Client: The target is a bacterial PTS EIIA type-2 domain-containing protein, with this sequence: MFLSDYIAEDTIALELRGEDKKSIIEKMAQILTDAKKINNKDVFIEGIQKREEIESTAIGNGIAIPHTRGDFCDRIAVCLGRINKGVNFNALDGKPVYIIFMIAAPTTAQKEYLQLIAKVARFLRAENNRKRILMAGNKEEIIQVIKDFDAKFPGRESVKTKDGRVIHKEM

The starting minibinder is: NDEDIEELIIEIAIFIIFRLLRRGGDDDDDDDDDAGPDGDFSPSDDDEFDEIIEMLIELFEQFEDFRRQ

Co-folded model of the target and the binder:
Amino acid sequence: MFLSDYIAEDTIALELRGEDKKSIIEKMAQILTDAKKINNKDVFIEGIQKREEIESTAIGNGIAIPHTRGDFCDRIAVCLGRINKGVNFNALDGKPVYIIFMIAAPTTAQKEYLQLIAKVARFLRAENNRKRILMAGNKEEIIQVIKDFDAKFPGRESVKTKDGRVIHKEM
Amino acid sequence: NDEDIEELIIEIAIFIIFRLLRRGGDDDDDDDDDAGPDGDFSPSDDDEFDEIIEMLIELFEQFEDFRRQ
Repeated sequence: MFLSDYIAEDTIALELRGEDKKSIIEKMAQILTDAKKINNKDVFIEGIQKREEIESTAIGNGIAIPHTRGDFCDRIAVCLGRINKGVNFNALDGKPVYIIFMIAAPTTAQKEYLQLIAKVARFLRAENNRKRILMAGNKEEIIQVIKDFDAKFPGRESVKTKDGRVIHKEM
Repeated sequence: NDEDIEELIIEIAIFIIFRLLRRGGDDDDDDDDDAGPDGDFSPSDDDEFDEIIEMLIELFEQFEDFRRQ
């Protein structure tokens, strides 16, 4: 699985602006709607808000990974938002959030959903990746940070043979 | 009801993923791919992390198959 397969320029916001958590969620959902990645913005927003009420996905280090599954998309979609001034996202460490990966998934994509969230979290755990996102001058530079991560950590891929056996390969 | 249980199991898996990353998730600036001096996760831990994730996903799939019988 390559993280860069889920990210494009039309789903990146370099200067996302908002006064609070709700306005940031709404703006990122609008980006996914405008890119035609989701088709029920209000249902998606409600799902994100309900998930965030359980426990904040702002897990520290200035990042958040809001996520939900539902009938608003046929394929997993990701929006990346950078908030240069920071926003209160109810982070577990009590600090502002500057980088958000928002994930929309169909209810049928259970394995892919878990794998993507794990990969996003691993990507954002590395301080160098966060610094490069924050210092990027354009969306192409952000995409390049993600591509460099994919090249270093290609992950495992399962391949089904003609006789139905499952094998793993490195990419 | 079944959909609610599935969502709960998925979020438990995500909760575990986030806890694993927070536990090891400070600075990873060392260019050496060997075990870092101060983290539970090293370059070899990246393969171990991927194995743990695959185990969580496999357990999830097995539990869902059993539950739906």

What is the site like?

Consultant: The binder's two helices cover a hydrophobic patch that includes the target's Ile59, Ile65, Leu114, Ile117, Ala118 and Ala121. Around it lie the target's Arg51, Glu55, Arg69, Gln110, Lys111, Arg122 and Arg125. All structures and binding effects here are computed, not measured.

Client: The first mutant has Glu11 to Leu and Leu21 to Gln, in the binder's first helix. Glu11 bonds with the target's Arg51 and His67, and Leu21 touches its Ala121 and Arg125. What happens?

Consultant: The predicted effect is negative, so the starting design remains the running best. No reliable pose emerges, though losing either a salt bridge or a hydrophobic contact could plausibly hurt.

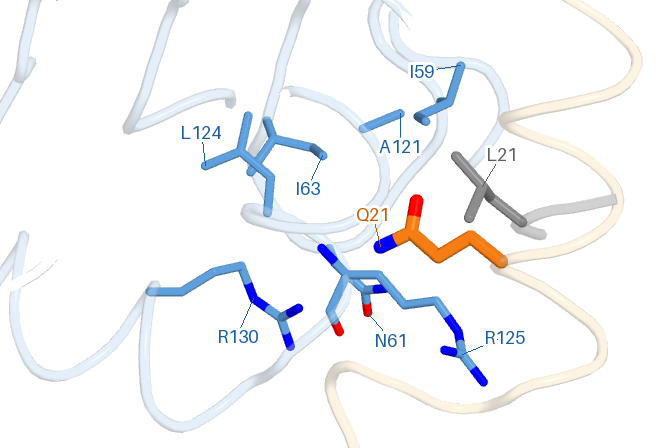
Leu21 to Gln, overlaid on the starting pose near the target's Ala121 and Arg125, with the old side chain gray, the new orange and target residues blue. The close-ups each come from a single predicted structure, whose polar contacts are dashed; the text follows the consensus of the predictions, so the two can differ.

Client: What about Ile10 to Gly with Glu61 to Asp? Ile10 meets the target's Gln110 and Tyr113, while Glu61, in the second helix, grazes its Lys111.

Consultant: Predicted binding is about the same, and neither is kept. The pose shifts and Gly10 makes little contact, but Asp61 forms a salt bridge with Lys111, perhaps compensating.

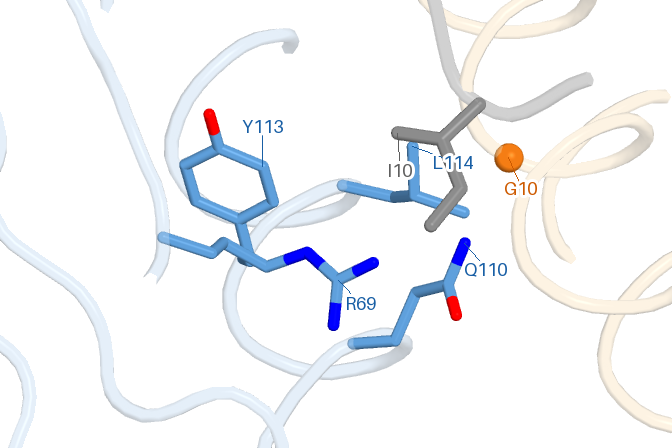
Ile10 to Gly, near the target's Gln110, Tyr113 and Leu114.

Client: And Glu61 to Asp with Leu21 to Phe, beside the target's Ala121 and Arg125?

Consultant: The predicted effect is neutral, so the running best stands. Asp61 again pairs with Lys111, and Phe21 keeps leucine's partners, suggesting room for a larger hydrophobic group.

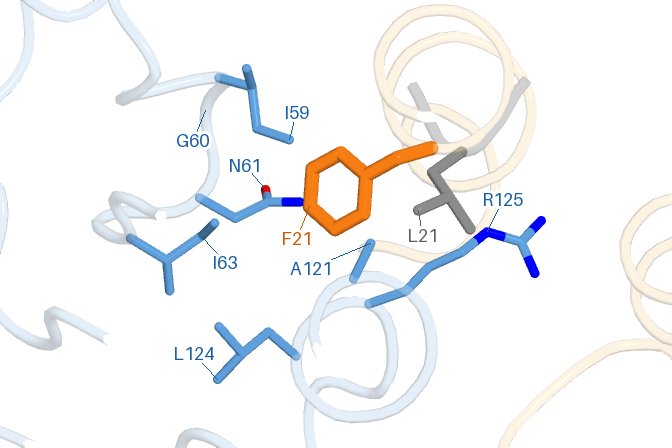
Leu21 to Phe, near the target's Ile59, Ala121 and Arg125.

Client: Next are Arg23 to Leu and Asp46 to Asn. Arg23 has no lasting target contact; Asp46, in the second helix, touches the target's Phe153 and forms a salt bridge with its Arg122.

Consultant: This mutant is predicted to bind more tightly and becomes the running best. Asn46 hydrogen-bonds to Arg122, and in the shifted pose the binder's Leu21 gains a backbone hydrogen bond with the target's Arg125. Leu23 makes no steady contact, but removing a positive charge may suit this arginine-rich site, so neither mutation gets sole credit.

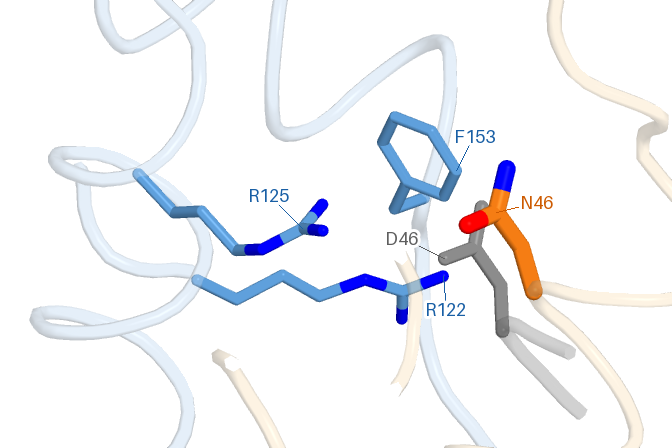
Asp46 to Asn, near the target's Arg122, Arg125 and Phe153.

Client: How about Asp34 to Gln, in the binder's loop and free of the target, with Asn46 to Phe, at that Arg122 contact?

Consultant: Predicted binding hardly changes, and neither is adopted. Gln34 stays free. Phe46 loses the hydrogen bonds but lies against the target's Arg122 and Phe153, so packing may substitute.

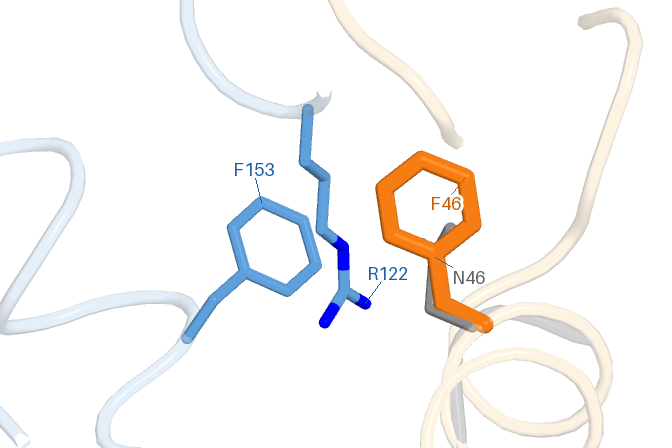
Asn46 to Phe, near the target's Arg122 and Phe153.

Client: And Asn46 to His, at the same spot, with Ile53 to Val, where the binder brushes the target's Ala118?

Consultant: The prediction is level with the running best, which stays. His46 retains hydrogen bonding to Arg122 and Val53 settles against Ala118, so both seem adequate stand-ins.

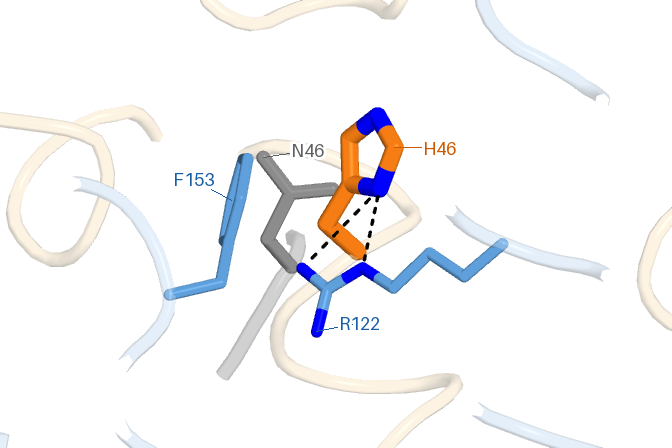
Asn46 to His, near the target's Arg122 and Phe153.

Client: Now Glu6 to Lys and Ile14 to Leu? Glu6 pairs with the target's Arg69, and Ile14 contacts its His67, Leu114 and Ile117.

Consultant: This one is predicted to bind more weakly and is dropped. Lys6 loses the salt bridge and Leu14 leaves His67. The pose shifts, and the binder's Glu11 loses its bonds to the target's Arg51 and His67. Charge repulsion near Arg69 or the altered branching at 14 could be responsible.

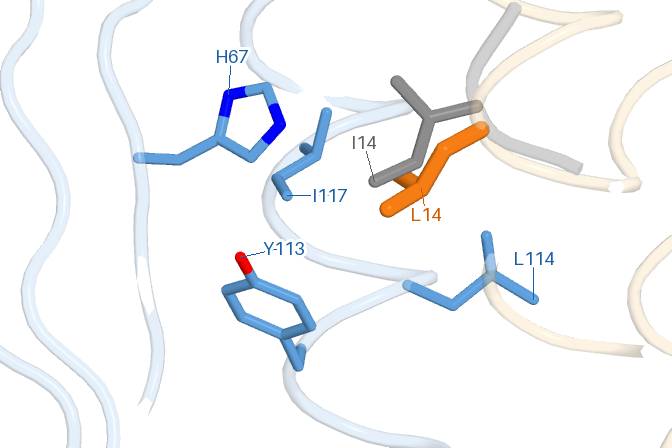
Ile14 to Leu, near the target's His67, Leu114 and Ile117.

Client: What of Glu11 to Ser with Asn46 to Met? Glu11 holds the target's Arg51 and His67, and Asn46 its Arg122 and Phe153.

Consultant: The predicted effect is negative, so both are discarded. Ser11 has no steady partner, and Met46 only rests against Arg122. Since position 46 tolerates other replacements, losing Glu11 is the likelier cause.

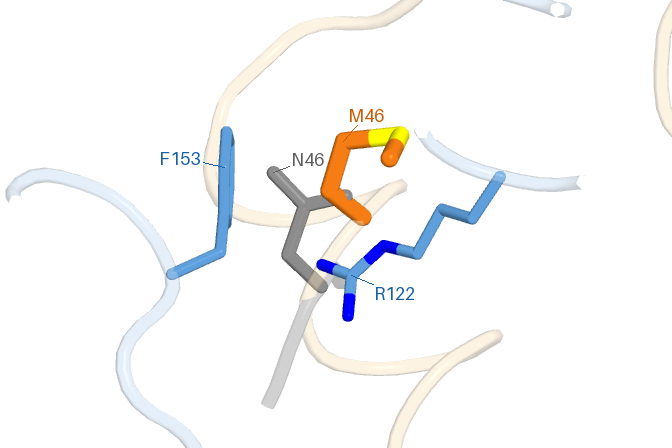
Asn46 to Met, near the target's Arg122 and Phe153.

Client: Then come Phe15 to Arg and Ser44 to Ile. Phe15 skims the target's Glu55, and Ser44, in the loop, has no stable contact.

Consultant: Here the predicted effect is positive, and both join the running best. The pose shifts, Arg15 forms a salt bridge with Glu55, and Ile44 makes a backbone hydrogen bond with the target's Arg125. A positive side chain probably suits Glu55 better than a ring does, though either mutation may contribute.

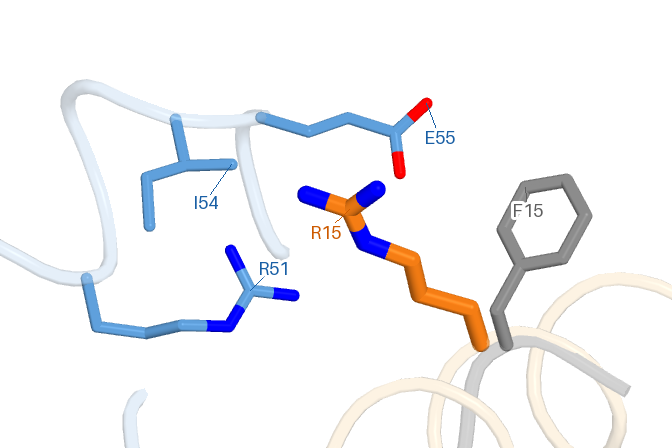
Phe15 to Arg, near the target's Arg51, Ile54 and Glu55.

Client: What about Ile10 to Leu, against the target's Gln110 and Tyr113, with Gly25 to Gln, a loop position just reaching its Arg125?

Consultant: The mutant is predicted to bind more tightly, and both carry forward. Leu10 adds contact with the target's Leu114, while Gln25 remains marginal. The binder's Glu7 gains a hydrogen bond to Gln110, although its Glu6 loses one and its Glu11 leaves the target's Arg51. Better hydrophobic fit is a plausible reason.

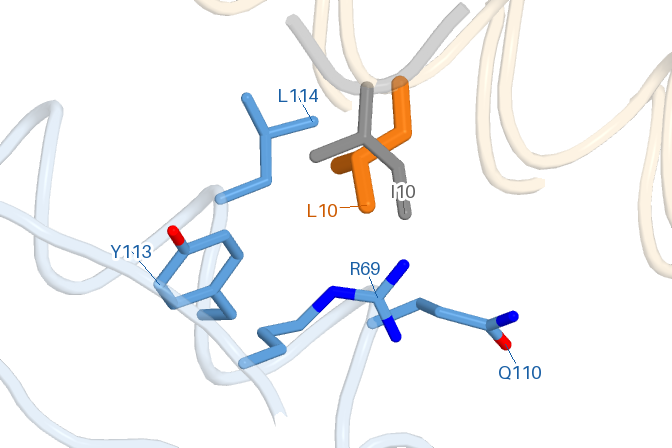
Ile10 to Leu, near the target's Gln110, Tyr113 and Leu114.

Client: And Glu6 to Ile with Glu64 to Arg? These now only graze the target's Gln110 and Lys111, respectively.

Consultant: The predicted effect is positive, making this the running best. Both new side chains stay peripheral, so their own contacts explain little. Elsewhere, the binder's Ile17 gains contact with the target's Leu114, its Ile57 with Lys111, and its Arg68 hydrogen-bonds to Gln110.

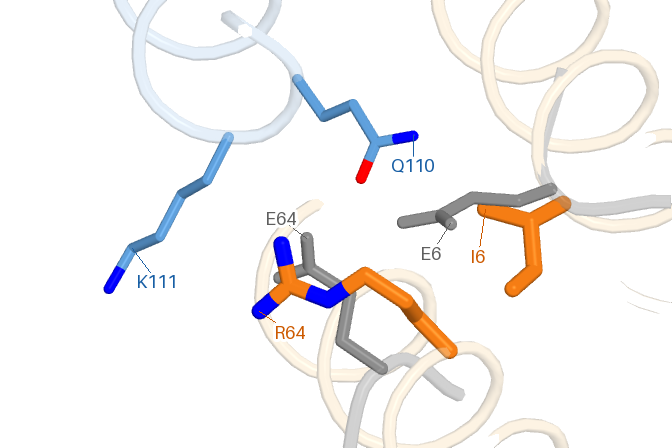
Glu64 to Arg and Glu6 to Ile, near the target's Gln110 and Lys111.

Client: Next, Ile14 to Glu and Glu61 to Met? Ile14 now lies against the target's Tyr113 and Ile117, and Glu61 pairs with its Lys111.

Consultant: This mutant is predicted to bind more weakly and is set aside. Glu14 bonds with the target's Arg51 and His67 but abandons its hydrophobic partners. Met61 touches Lys111 without a salt bridge. The new polar contacts apparently cannot repay those losses.

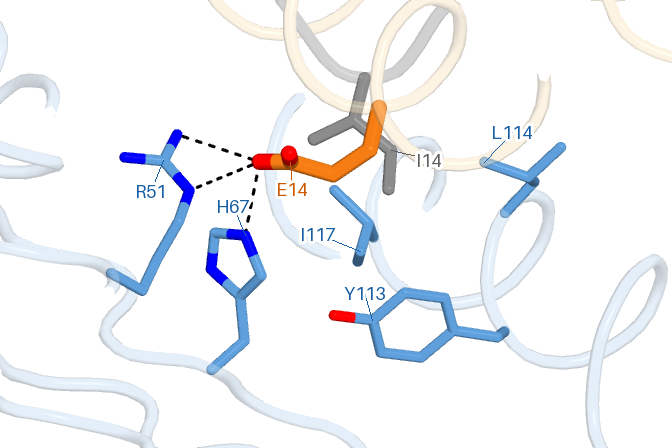
Ile14 to Glu, near the target's Arg51, His67, Tyr113 and Ile117.

Client: How do Glu11 to Leu and Asp34 to Val fare? Neither old residue has a steady target contact at this stage.

Consultant: The predicted effect is negative, and the running best holds. Val34 stays free, and Leu11 touches the target's Arg51 and Ile54. However, the binder's Glu7 loses its bond to the target's Gln110, and its Arg19 loses a salt bridge with Glu55. Glu11 may offer useful negative charge near Arg51 even without steady contact.

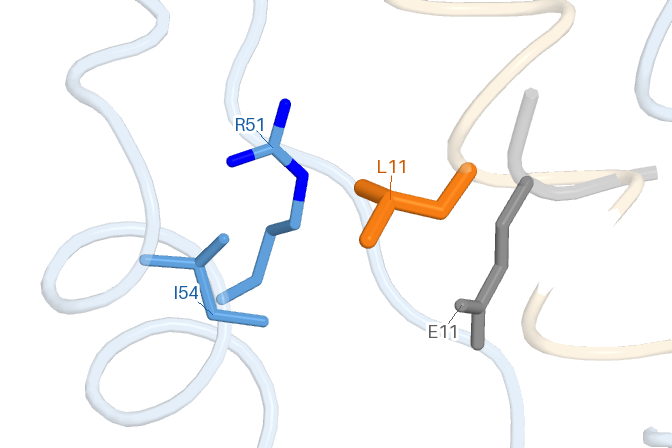
Glu11 to Leu, near the target's Arg51 and Ile54.

Client: What about Asp50 to Glu and Phe60 to Tyr, in the second helix? Asp50 pairs with the target's Arg122, and Phe60 touches its Gln110 and Leu114.

Consultant: Together they are predicted to bind more weakly, so neither stays. Glu50 keeps the salt bridge, but the binder's Asn46 stops resting against Arg122, and Tyr60 loses Gln110. The extra length or the added hydroxyl may disturb the fit.

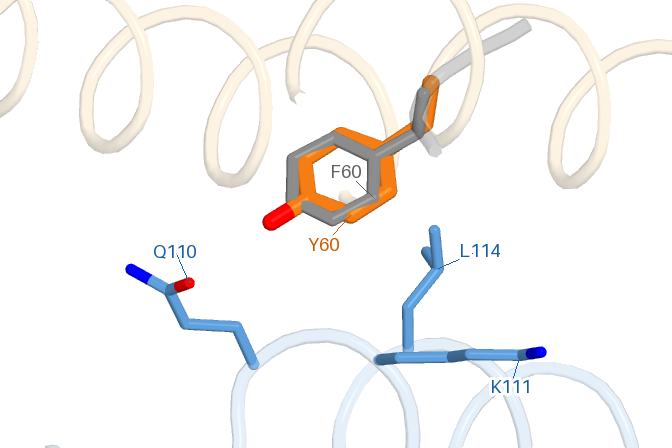
Phe60 to Tyr, near the target's Gln110, Lys111 and Leu114.

Client: And Glu7 to Tyr with Ile57 to Leu? Glu7 bonds with the target's Arg69 and Gln110, and Ile57 contacts its Lys111, Leu114 and Gln115.

Consultant: The predicted effect is negative, and both are left behind. Tyr7 lies against Arg69 and Gln110 and hydrogen-bonds to the backbone of the target's Thr108, but the salt bridge is gone. Leu57 loses Lys111. Either loss could outweigh the ring's contacts.

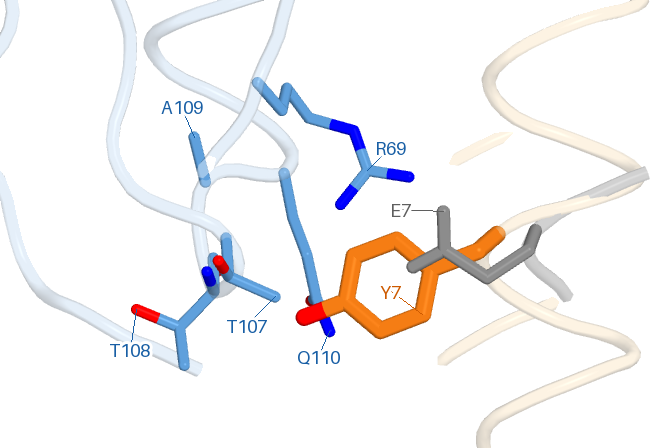
Glu7 to Tyr, near the target's Arg69, Thr108 and Gln110.

Client: Now Asn46 to Val and Glu54 to Ser? Asn46 touches the target's Arg122 and hydrogen-bonds to its Arg125; Glu54 brushes its Arg156 and Glu157.

Consultant: Predicted binding is essentially unchanged, as is the running best. Val46 makes only light contact with Arg122 and Arg125, and Ser54 has no steady partner, suggesting that neither old side chain is essential.

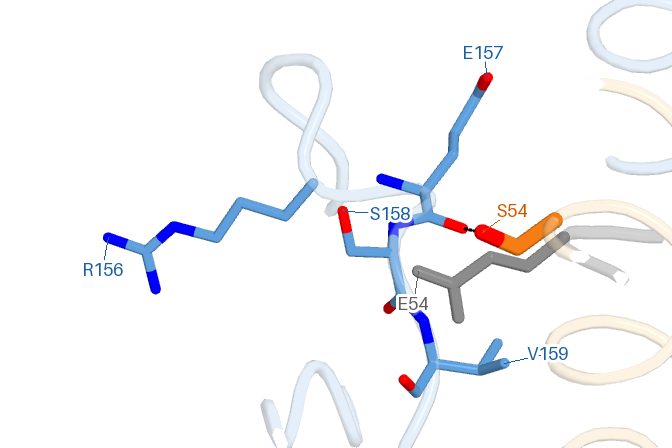
Glu54 to Ser, near the target's Arg156 and Glu157.

Client: What of Ile17 to Thr and Leu21 to Ala? Ile17 covers the target's Leu114, Ile117 and Ala118, and Leu21 its Ile59, Ala121 and Arg125.

Consultant: The pair is predicted to bind more weakly and is not retained. Thr17 keeps only Ala118, and Ala21 scarcely reaches its partners. Smaller side chains probably leave the hydrophobic patch underfilled.

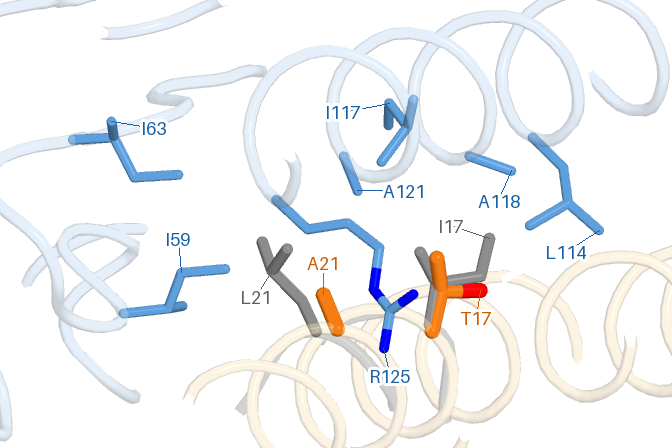
Leu21 to Ala and Ile17 to Thr, near the target's Ile59, Leu114, Ile117, Ala118 and Ala121.

Client: And Glu7 to Asp with Leu10 to Tyr? Glu7 bonds with the target's Arg69 and Gln110, and Leu10 touches its Gln110 and Leu114.

Consultant: The predicted effect is strongly negative, and both are rejected. Asp7 keeps its bonds, and Tyr10 extends to the target's Lys111. Meanwhile the binder's Ile57 loses Lys111, and its Phe60 loses Gln110 and Leu114. The bulky ring may crowd out the second helix, though Asp7 could share the blame.

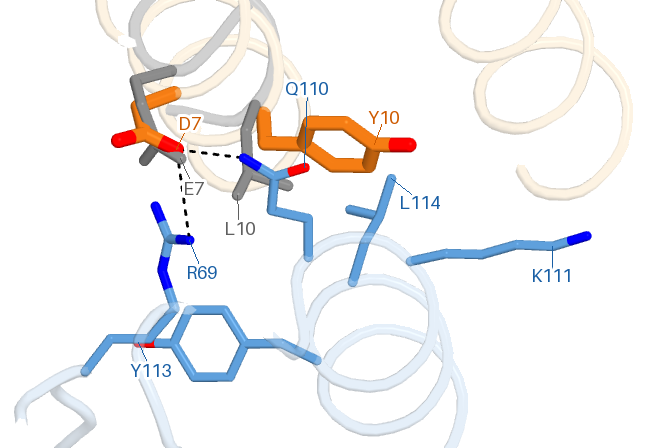
Leu10 to Tyr and Glu7 to Asp, near the target's Arg69, Gln110, Lys111 and Leu114.

Client: Which design comes out best overall?

Consultant: The one carrying Glu6 to Ile, Ile10 to Leu, Phe15 to Arg, Arg23 to Leu, Gly25 to Gln, Ser44 to Ile, Asp46 to Asn and Glu64 to Arg. It is predicted to bind far more tightly than the start, with a confidently modelled interface. Its sequence is: NDEDIIELILEIAIRIIFRLLRLGQDDDDDDDDDAGPDGDFSPIDNDEFDEIIEMLIELFEQFRDFRRQ

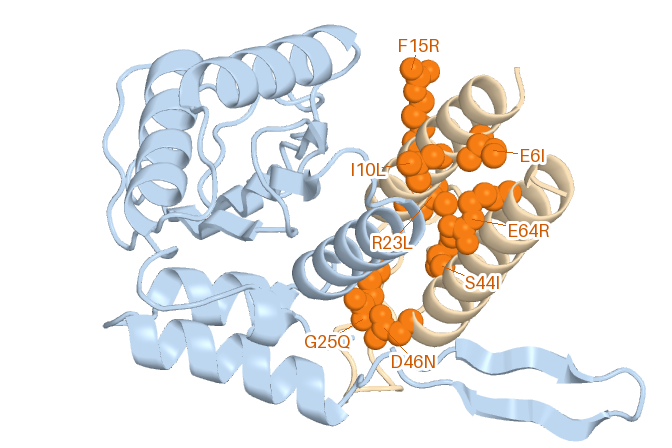
The final complex, with the target pale blue, the binder pale orange and side chains that differ from the start as orange spheres.

Client: So what does this target want from a binder?

Consultant: The predictions favor a hydrophobic face, with the binder's Leu10, Ile14, Ile17, Phe18, Leu21, Phe49, Ile57 and Phe60 covering the target's helix from Gln110 to Arg125 and its nearby Ile59 and Ile65. Around that, they favor complementary charges: the binder's Glu7, Asp50 and Glu61 opposite the target's Arg69, Arg122 and Lys111, with Glu11 near Arg51 and arginine near Glu55. Binder position 46 accepts varied neutral side chains.

They disfavor tyrosine at binder position 10, small or polar replacements at 14, 17 and 21, and removing the acids at 7 and 11. Even conservative swaps at 14, 57 and 60 appear in mutants with weaker predicted binding. Mutations come in pairs throughout, so these individual preferences remain inferences.